# Substitutions in a minibinder against an Alistipes PepSY-like protein

The target is a putative beta-lactamase-inhibitor-like PepSY-like domain-containing protein from unclassified Alistipes, and the sequence may be one domain of it.

Target sequence: MKKTLFVLLCLLISLTAARGGDKITTTNPERLPVQARKFLSEHFSDTRISIIKIEPKGSATTYDVLMENGVAVAFNHKGMWTEMDAKVGSVPQSAIPADILQYARDRFPGCEVQAAKRDGKNTEIKLSNRTELMFNAKREPIDREKEPRDD

Starting minibinder: GSESSSKKKTFYVGKVKGEPLLVSEKTLKKLQKKADVKILHKIEANASFDEKNFEFYSDEEIDKLL

The predicted pose of the binder on its target:
């Protein structure tokens, strides 16, 4: 077989693989990374996956999951959560790192977690009283927390 | 905290021509005039954070699907 044909096939595969950015919507949980499915089964066991949006971009691939109970969870390409947003109710307490949850409960008893975001270094949570708390990579509170703002 | 009484929105997960969609009640009514929509789930959501773009499809993307 000609070497030229083999090179052309590899080039075509590279071109198709470089086309990221299309959205894919699915209801099939098998389209999620294994770590994402494990996280959801452990912490969202009282609900089911409703719909998944996938944005394929190689190592920048994201998975946006909406649970039937109205909590949205986003995952990176490795299946690690990057965002949780309770469109209904609150984020399950078990889904929040224990030391972050304890800090929030000590300072703001009676508040629930409404949202969480993390970007590899910092973690931010939003509480039901609209307070935003930030934590560094060692899960230490960042002293720049301020009282809730209207805007 | 207690819930604000101001805003709750109803959303639907459905299928049109085999494509799963997340749409508002308003968008669902528009779709039902133009296509058969199979409703899978209903979700009542608080619009407390970022209520825009809760739908997975834009109006343009929906028009192209139809």
């Amino acid at each position: 077989m000609k070497k030229t044909l083999f090179v052309l096939l590899c080039l075509l595969i590279s071109l198709t693989a470089a086309r990221g950015g299309d959205k894919i919507t699915t209801t099939n949980p098998e389209r999620l990374p294994v770590q994402a499915r494990k996280f959801l089964s452990e912490h969202f066991s009282d609900t089911r996956i409703s719909i998944i949006k996938i944005e394929p971009k190689g190592s920048a691939t994201t998975y946006d999951v909406l649970m039937e109970n109205g909590v949205a969870v986003a995952f990176n390409h490795k299946g690690m959560w990057t965002e949780m947003d309770a469109k209904v109710g609150s984020v399950p307490q078990s889904a929040i790192p224990a030391d972050i949850l304890q800090y929030a409960r000590d300072r703001f008893p009676g508040c629930e977690v409404q949202a969480a975001k993390r970007d590899g270094k910092n973690t931010e949570i939003k509480l039901s009283n609209r307070t935003e708390l930030m934590f560094n990579a060692k899960r230490e509170p960042i002293d720049r927390e301020k009282e809730p703002r209207d805007d | 905290g207690s819930e604000s009484s101001s805003k709750k929105k109803t959303f639907y997960v459905g299928k049109v021509k085999g494509e799963p969609l997340l749409v508002s009640e308003k968008t669902l009514k528009k779709l039902q005039k133009k296509a058969d929509v199979k409703i899978l789930h209903k979700i009542e959501a608080n619009a407390s954070f970022d209520e825009k773009n809760f739908e997975f499809y834009s109006d343009e993307e929906i028009d192209k699907l139809l």

All structures and binding effects described here come from computation, and none has been measured.

## 1. P20H

P20H is predicted to weaken binding relative to the starting design, which is the initial incumbent. Pro20 sits in the binder's second strand and rests against Thr25, Thr26 and Thr27 of the target. With histidine there, the complex cannot be modelled with confidence, so there are no new contacts to interpret. Proline is compact and restrains its own backbone, and a larger, polar ring probably fits less well against these threonines.

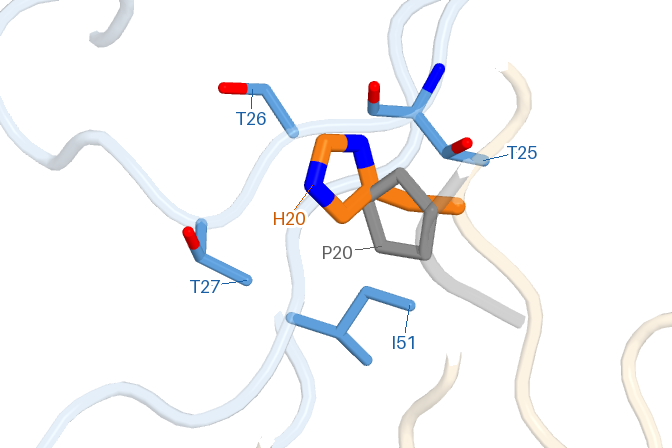
P20H near target Thr25, Thr26, Thr27 and Ile51, with the old side chain in gray, the new one in orange and target residues in blue. Dashes in these pictures mark polar contacts in a single prediction; the description keeps to bonds found in a majority of the models.

## 2. F56Y

The F56Y mutant ranks worse than the incumbent. Phe56, in the binder's long loop, lies against the target strand carrying Ile51, Ile52 and Lys53, whereas the tyrosine version has no reliable placement. Tyrosine differs only by a hydroxyl, but that group lengthens the side chain and needs a hydrogen-bond partner. This largely hydrocarbon contact may offer neither the room nor the partner.

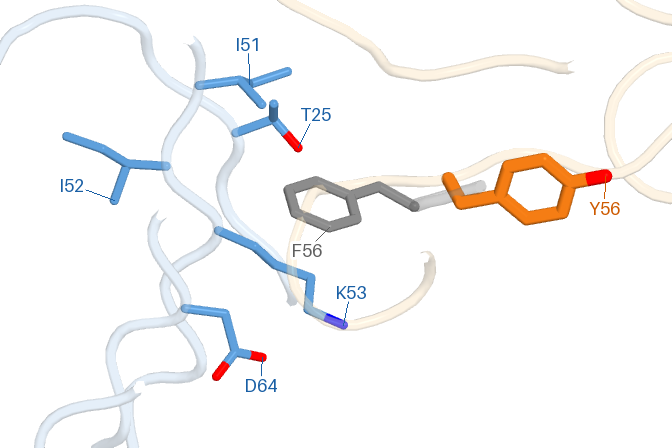
F56Y, with the mutant laid onto the earlier design's pose, near target Ile51, Ile52 and Lys53.

## 3. A45E

A45E is predicted to destabilize the complex. Ala45, in the binder's third strand, touches target Lys87, and the neighbouring binder residue Asn46 forms a backbone hydrogen bond with that same lysine. Glutamate might look like a natural partner for lysine, yet the mutant's binding mode is uncertain. Much of a lysine side chain is hydrocarbon, so one possibility is that position 45 faces a nonpolar part of it, where a charge would be poorly accommodated.

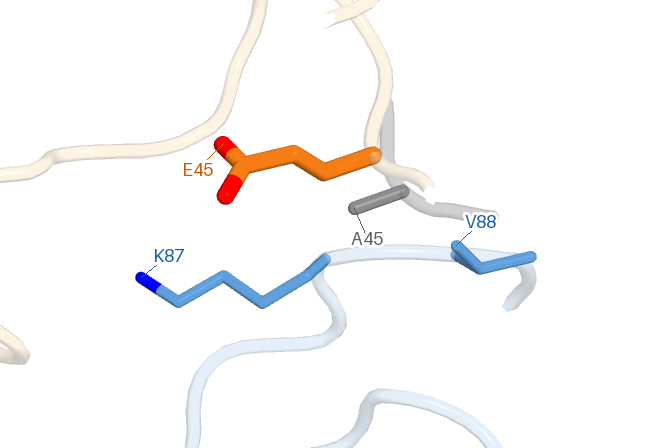
A45E beside target Lys87 and Val88.

## 4. E44D

With E44D, the design ranks worse. Glu44, also in the binder's third strand, only grazes target Val88, and the aspartate mutant yields no dependable model of the complex. So slight a contact does not explain the result. Aspartate keeps the charge but is generally less favorable in strands, so the cost may arise within the binder.

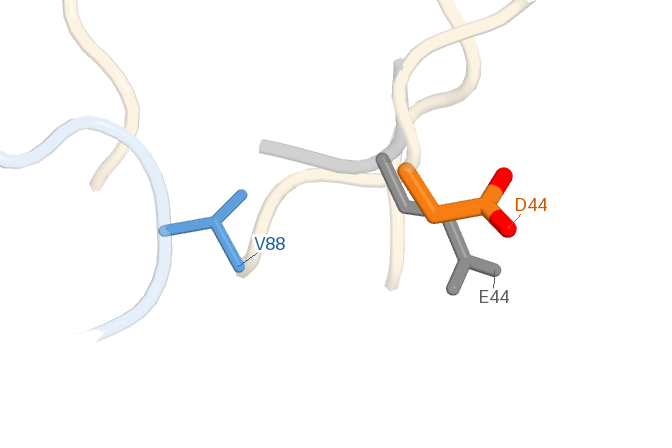
E44D beside target Val88.

## 5. H41Y

H41Y is predicted to weaken binding greatly. His41, in the binder's third strand, sits against target Ser50 and Glu68, a polar patch suited to a small ring that can donate or accept hydrogen bonds. With tyrosine, the prediction no longer settles on a convincing arrangement. The longer ring may crowd this patch, and its hydroxyl would lie well beyond the reach of histidine's nitrogens.

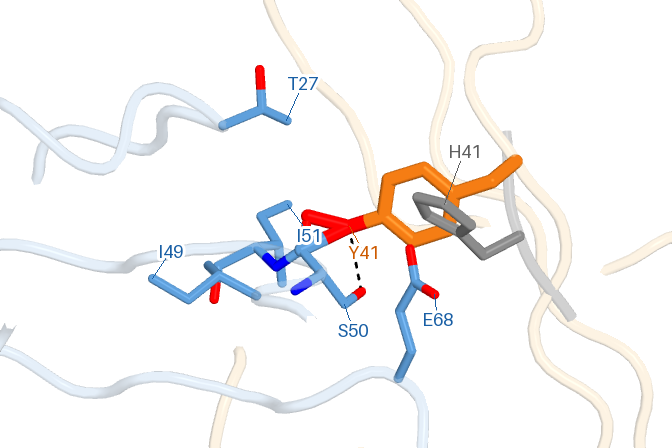
H41Y among target residues including Ser50, Ile51 and Glu68.

## 6. E44F

The E44F mutant ranks far worse than the incumbent. Phenylalanine could in principle enlarge binder Glu44's marginal contact with target Val88, but the complex cannot be placed reliably. Strand preference alone cannot account for position 44, because phenylalanine is comfortable in strands. Since both a shorter acid and an aromatic ring rank below glutamate, its combination of length and charge may matter in a way the contacts do not reveal.

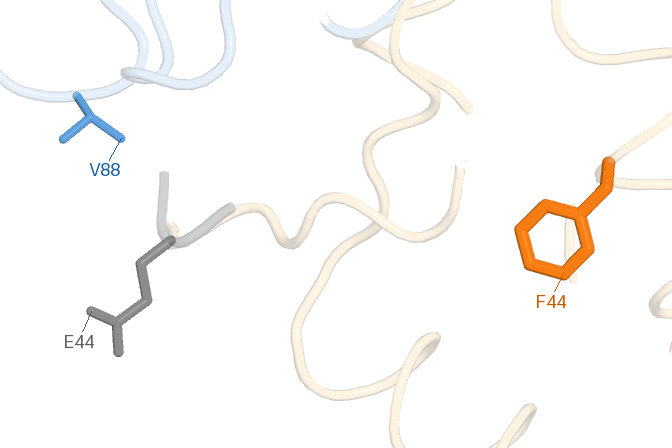
E44F, with the mutant laid onto the earlier design's pose, beside target Val88.

## 7. H41R

Predicted binding weakens with H41R. Arginine could complement the charge of target Glu68, which binder His41 touches along with Ser50, but no trustworthy model emerges to show such a pairing. Arginine and tyrosine both reach farther than histidine. Taken together, they suggest that this site favors a compact side chain, and that opposite charge alone is not enough.

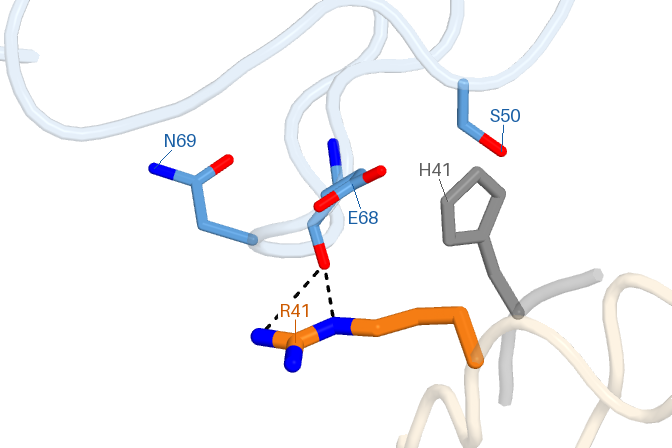
H41R near target Ser50, Glu68 and Asn69.

## 8. L40T

L40T ranks worse. Leu40, in the binder's third strand, makes only glancing contact with target Thr27, and the threonine mutant's position on the target is unresolved. The interface offers little explanation. Leucine may help pack the binder itself, a job that the smaller, more polar threonine would do less well.

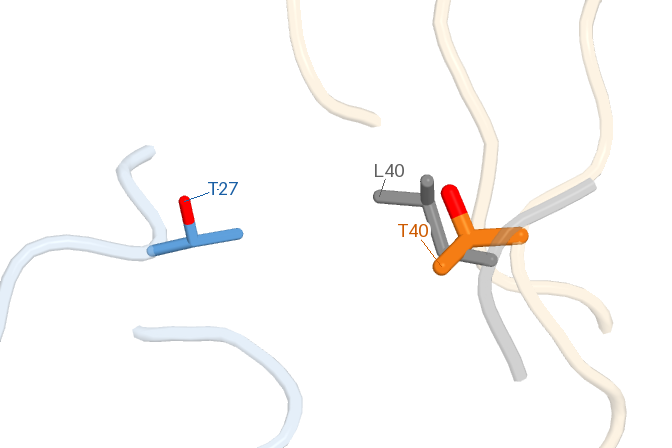
L40T beside target Thr27.

## 9. E61A

The complex is predicted to be less stable with E61A. Glu61, in the binder's second helix, forms a salt bridge with Lys23 in a target loop. Alanine has neither the charge nor the reach for that interaction, and the mutant cannot be modelled reliably on the target. The charge pair plausibly helps hold this end of the starting design in place, which remains the incumbent.

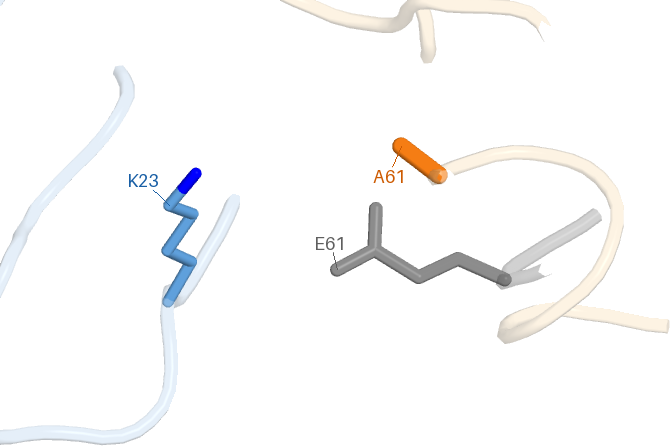
E61A beside target Lys23.

## 10. I43H

I43H is predicted to strengthen binding. Ile43, in the binder's third strand, packs against target Leu66. Histidine keeps that contact, adds packing against target Glu68 and forms a hydrogen bond to target Ser50. The likely advantage is that the site is partly nonpolar and partly polar, and a histidine ring can serve both parts.

The binder also shifts. Its His41 leaves target Ser50 and gains a hydrogen bond to the backbone of target Glu68. In the binder's loop, Phe49 trades target Gln114 for Lys87, Phe54 reaches target Val65, and Phe56 loses target Ile51. The gain may therefore reflect the whole rearrangement. This mutant becomes the incumbent.

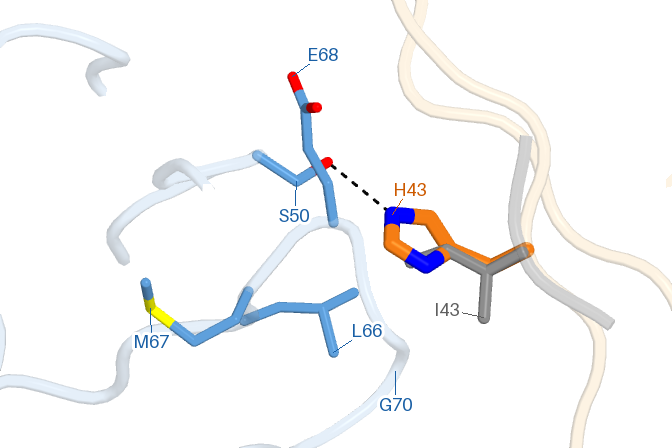
I43H, with the old binder laid onto the new pose, near target Ser50, Leu66 and Glu68.

## 11. A45L

Adding A45L is predicted to stabilize the complex further. Leucine at binder position 45 contacts target Lys87, as alanine does, but offers more nonpolar surface to lay against it. That reading also fits the poorer showing of glutamate here, although A45E was tested without His43.

The pose moves again. Binder Glu19 gains a hydrogen bond to target Thr25, while binder Phe56 packs against that threonine and forms a backbone hydrogen bond to target Lys23. Binder Phe49 and Phe54 give up their recent contacts with target Lys87 and Val65, respectively, and a salt bridge between binder Glu55 and target Lys23 disappears. The incumbent now carries I43H and A45L.

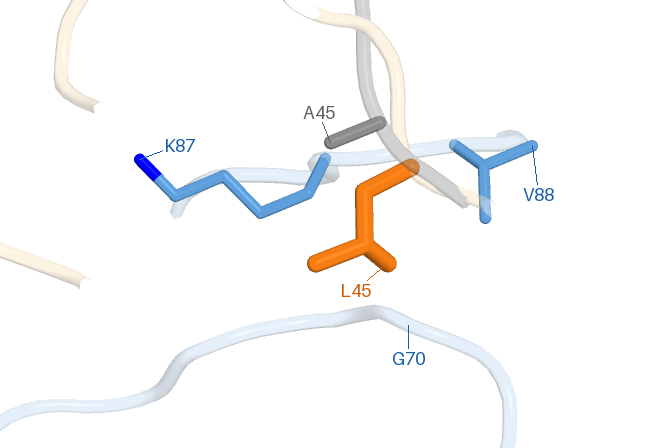
A45L near target Gly70, Lys87 and Val88.

## 12. D50Y

D50Y ranks worse than this incumbent. Neither aspartate nor tyrosine at this position in the binder's loop makes a lasting contact with the target. Elsewhere, binder Phe54 gains a contact with target Asp64, which does not explain the decline. Exchanging a well-hydrated charge for an aromatic ring with no steady partner may be unfavorable for the loop.

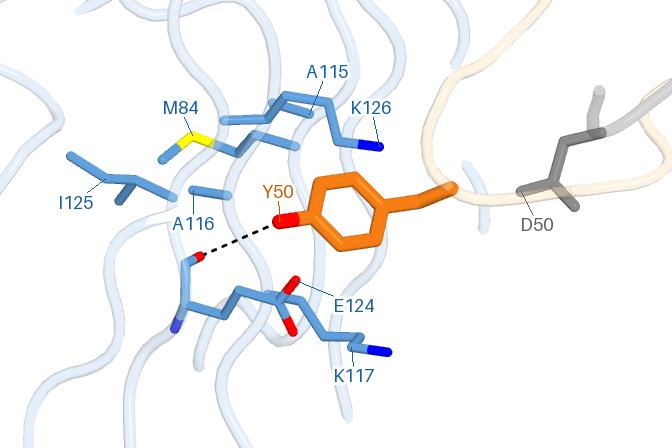
D50Y, with the old binder laid onto the new pose, shown with target residues including Met84, Ala115, Lys117 and Lys126.

## 13. F49D

With F49D, the design ranks better. In the starting design, binder Phe49 packs against target Asp85, Gln114, Ala115 and Lys126, but in the incumbent this loop residue has no persistent target contact. Aspartate makes none either. The binder shifts so that Phe56 meets target Asp64 and leaves target Lys23 and Thr25, and binder Glu19 loses its hydrogen bond to Thr25.

These exchanges give no clear reason for the gain. A reasonable inference, consistent with D50Y, is that this stretch of loop does better with a water-friendly side chain than with an unused aromatic ring. F49D joins I43H and A45L in the incumbent.

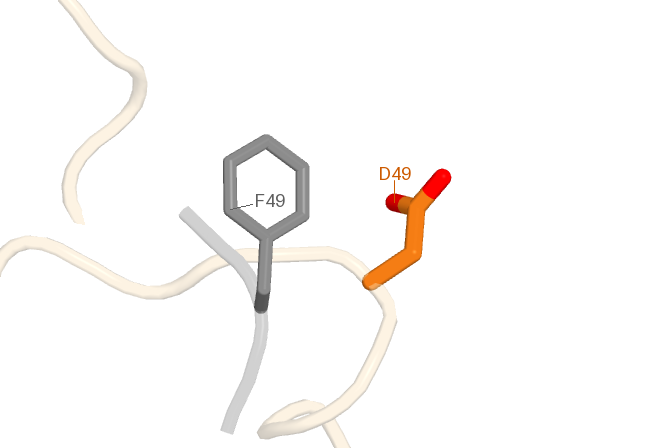
F49D, with the old binder laid onto the new pose and no target residue close enough to be drawn.

## 14. F54Y

F54Y is predicted to destabilize the complex severely. Phe54 extends from the binder's loop to target Leu66 and Lys87, while the tyrosine mutant lacks a credible bound arrangement. As at position 56, the added hydroxyl may be crowded or deprived of water. Even a conservative substitution can be costly in a closely packed site.

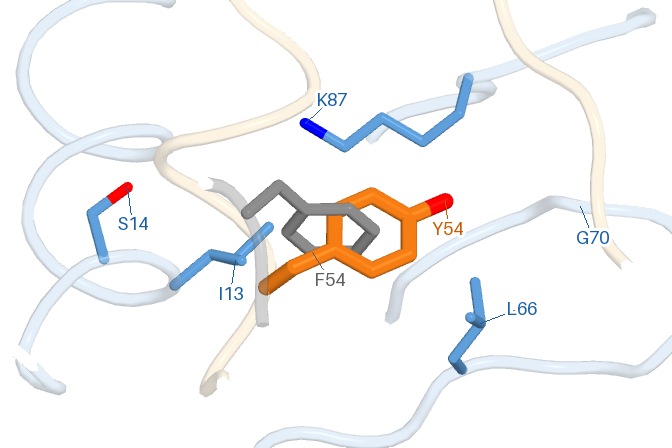
F54Y, with the mutant laid onto the earlier design's pose, near target Leu66, Gly70 and Lys87.

## 15. S48N

S48N is predicted to weaken binding. Neither serine nor asparagine at this binder loop position engages the target consistently. The pose shifts, and binder Phe56 leaves target Asp64 and regains its backbone hydrogen bond to target Lys23, which also forms a salt bridge with binder Glu61. The cause may be a change in loop shape, since the contacts alone do not explain it. New polar interactions evidently do not guarantee a better ranking.

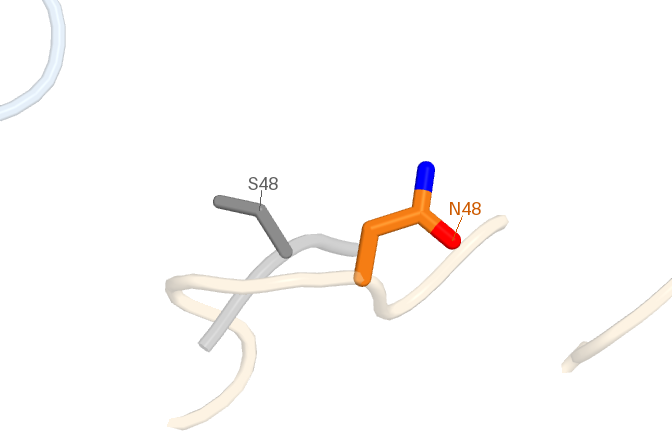
S48N, with no target residue close enough to be drawn.

## 16. Y57W

The Y57W mutant ranks worse. Tyr57, in the binder's loop, hydrogen-bonds to target Thr25 in the starting design but only brushes Lys23 and Thr25 in the incumbent. Tryptophan packs against Thr25, and as the binder shifts, its Leu45 reaches target Val88. The extra packing does not account for the decline, though the bulkier ring may push the binder into a less favorable fit overall.

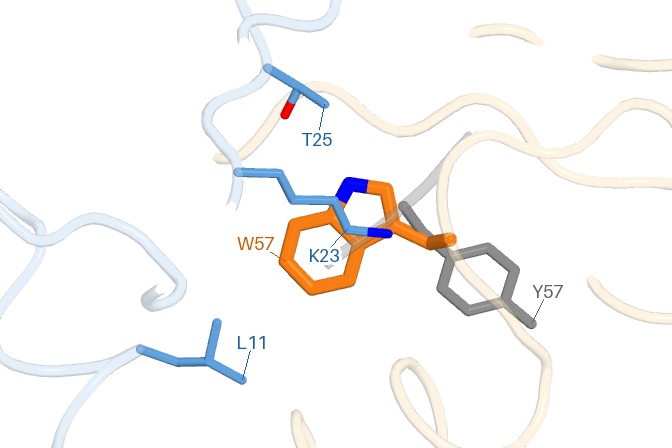
Y57W, with the old binder laid onto the new pose, near target Lys23 and Thr25.

## The final design

The best design carries I43H, A45L and F49D. It ranks far better than the starting design, and its interface is predicted with confidence.

Final sequence: GSESSSKKKTFYVGKVKGEPLLVSEKTLKKLQKKADVKILHKHELNASDDEKNFEFYSDEEIDKLL

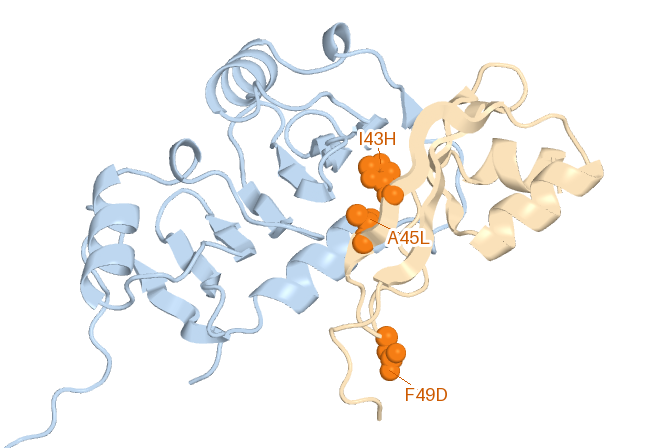
The whole final complex, with the target in pale blue, the binder in pale orange and the side chains that differ from the start as orange spheres.

## What this target wants from a binder

The predictions favor nonpolar packing on the target's strands around Ile51 and Leu66. Binder Val13 and Leu22 meet Ile51, and Leu22 and Phe54 meet Leu66. Binder Phe56 lies across target Ile51, Lys53 and Asp64, and phenylalanine is preferred to tyrosine at both 54 and 56. Binder Pro20 fits against target Thr25, Thr26 and Thr27, with a backbone hydrogen bond to Thr25.

At the adjoining polar patch, compact hydrogen-bonding rings are favored: binder His43 bonds to target Ser50, and binder His41 to the backbone of target Glu68. Target Lys87 takes nonpolar packing from binder Leu45 and Phe54, hydrogen bonds to its backbone from binder Asn46, and a salt bridge from binder Glu51. An acidic residue in the binder's second helix appears useful opposite target Lys23, a role filled by Glu61 at the start and Asp59 in the final model, where binder Glu60 also touches target Gly20.

The predictions disfavor longer side chains at binder position 41, glutamate at 45, tryptophan at 57, and aromatic rings at 49 and 50 when they have no steady partner. They also favor keeping binder Leu40, Glu44 and Ser48 over the replacements tried, even though these residues have little or no contact with the target.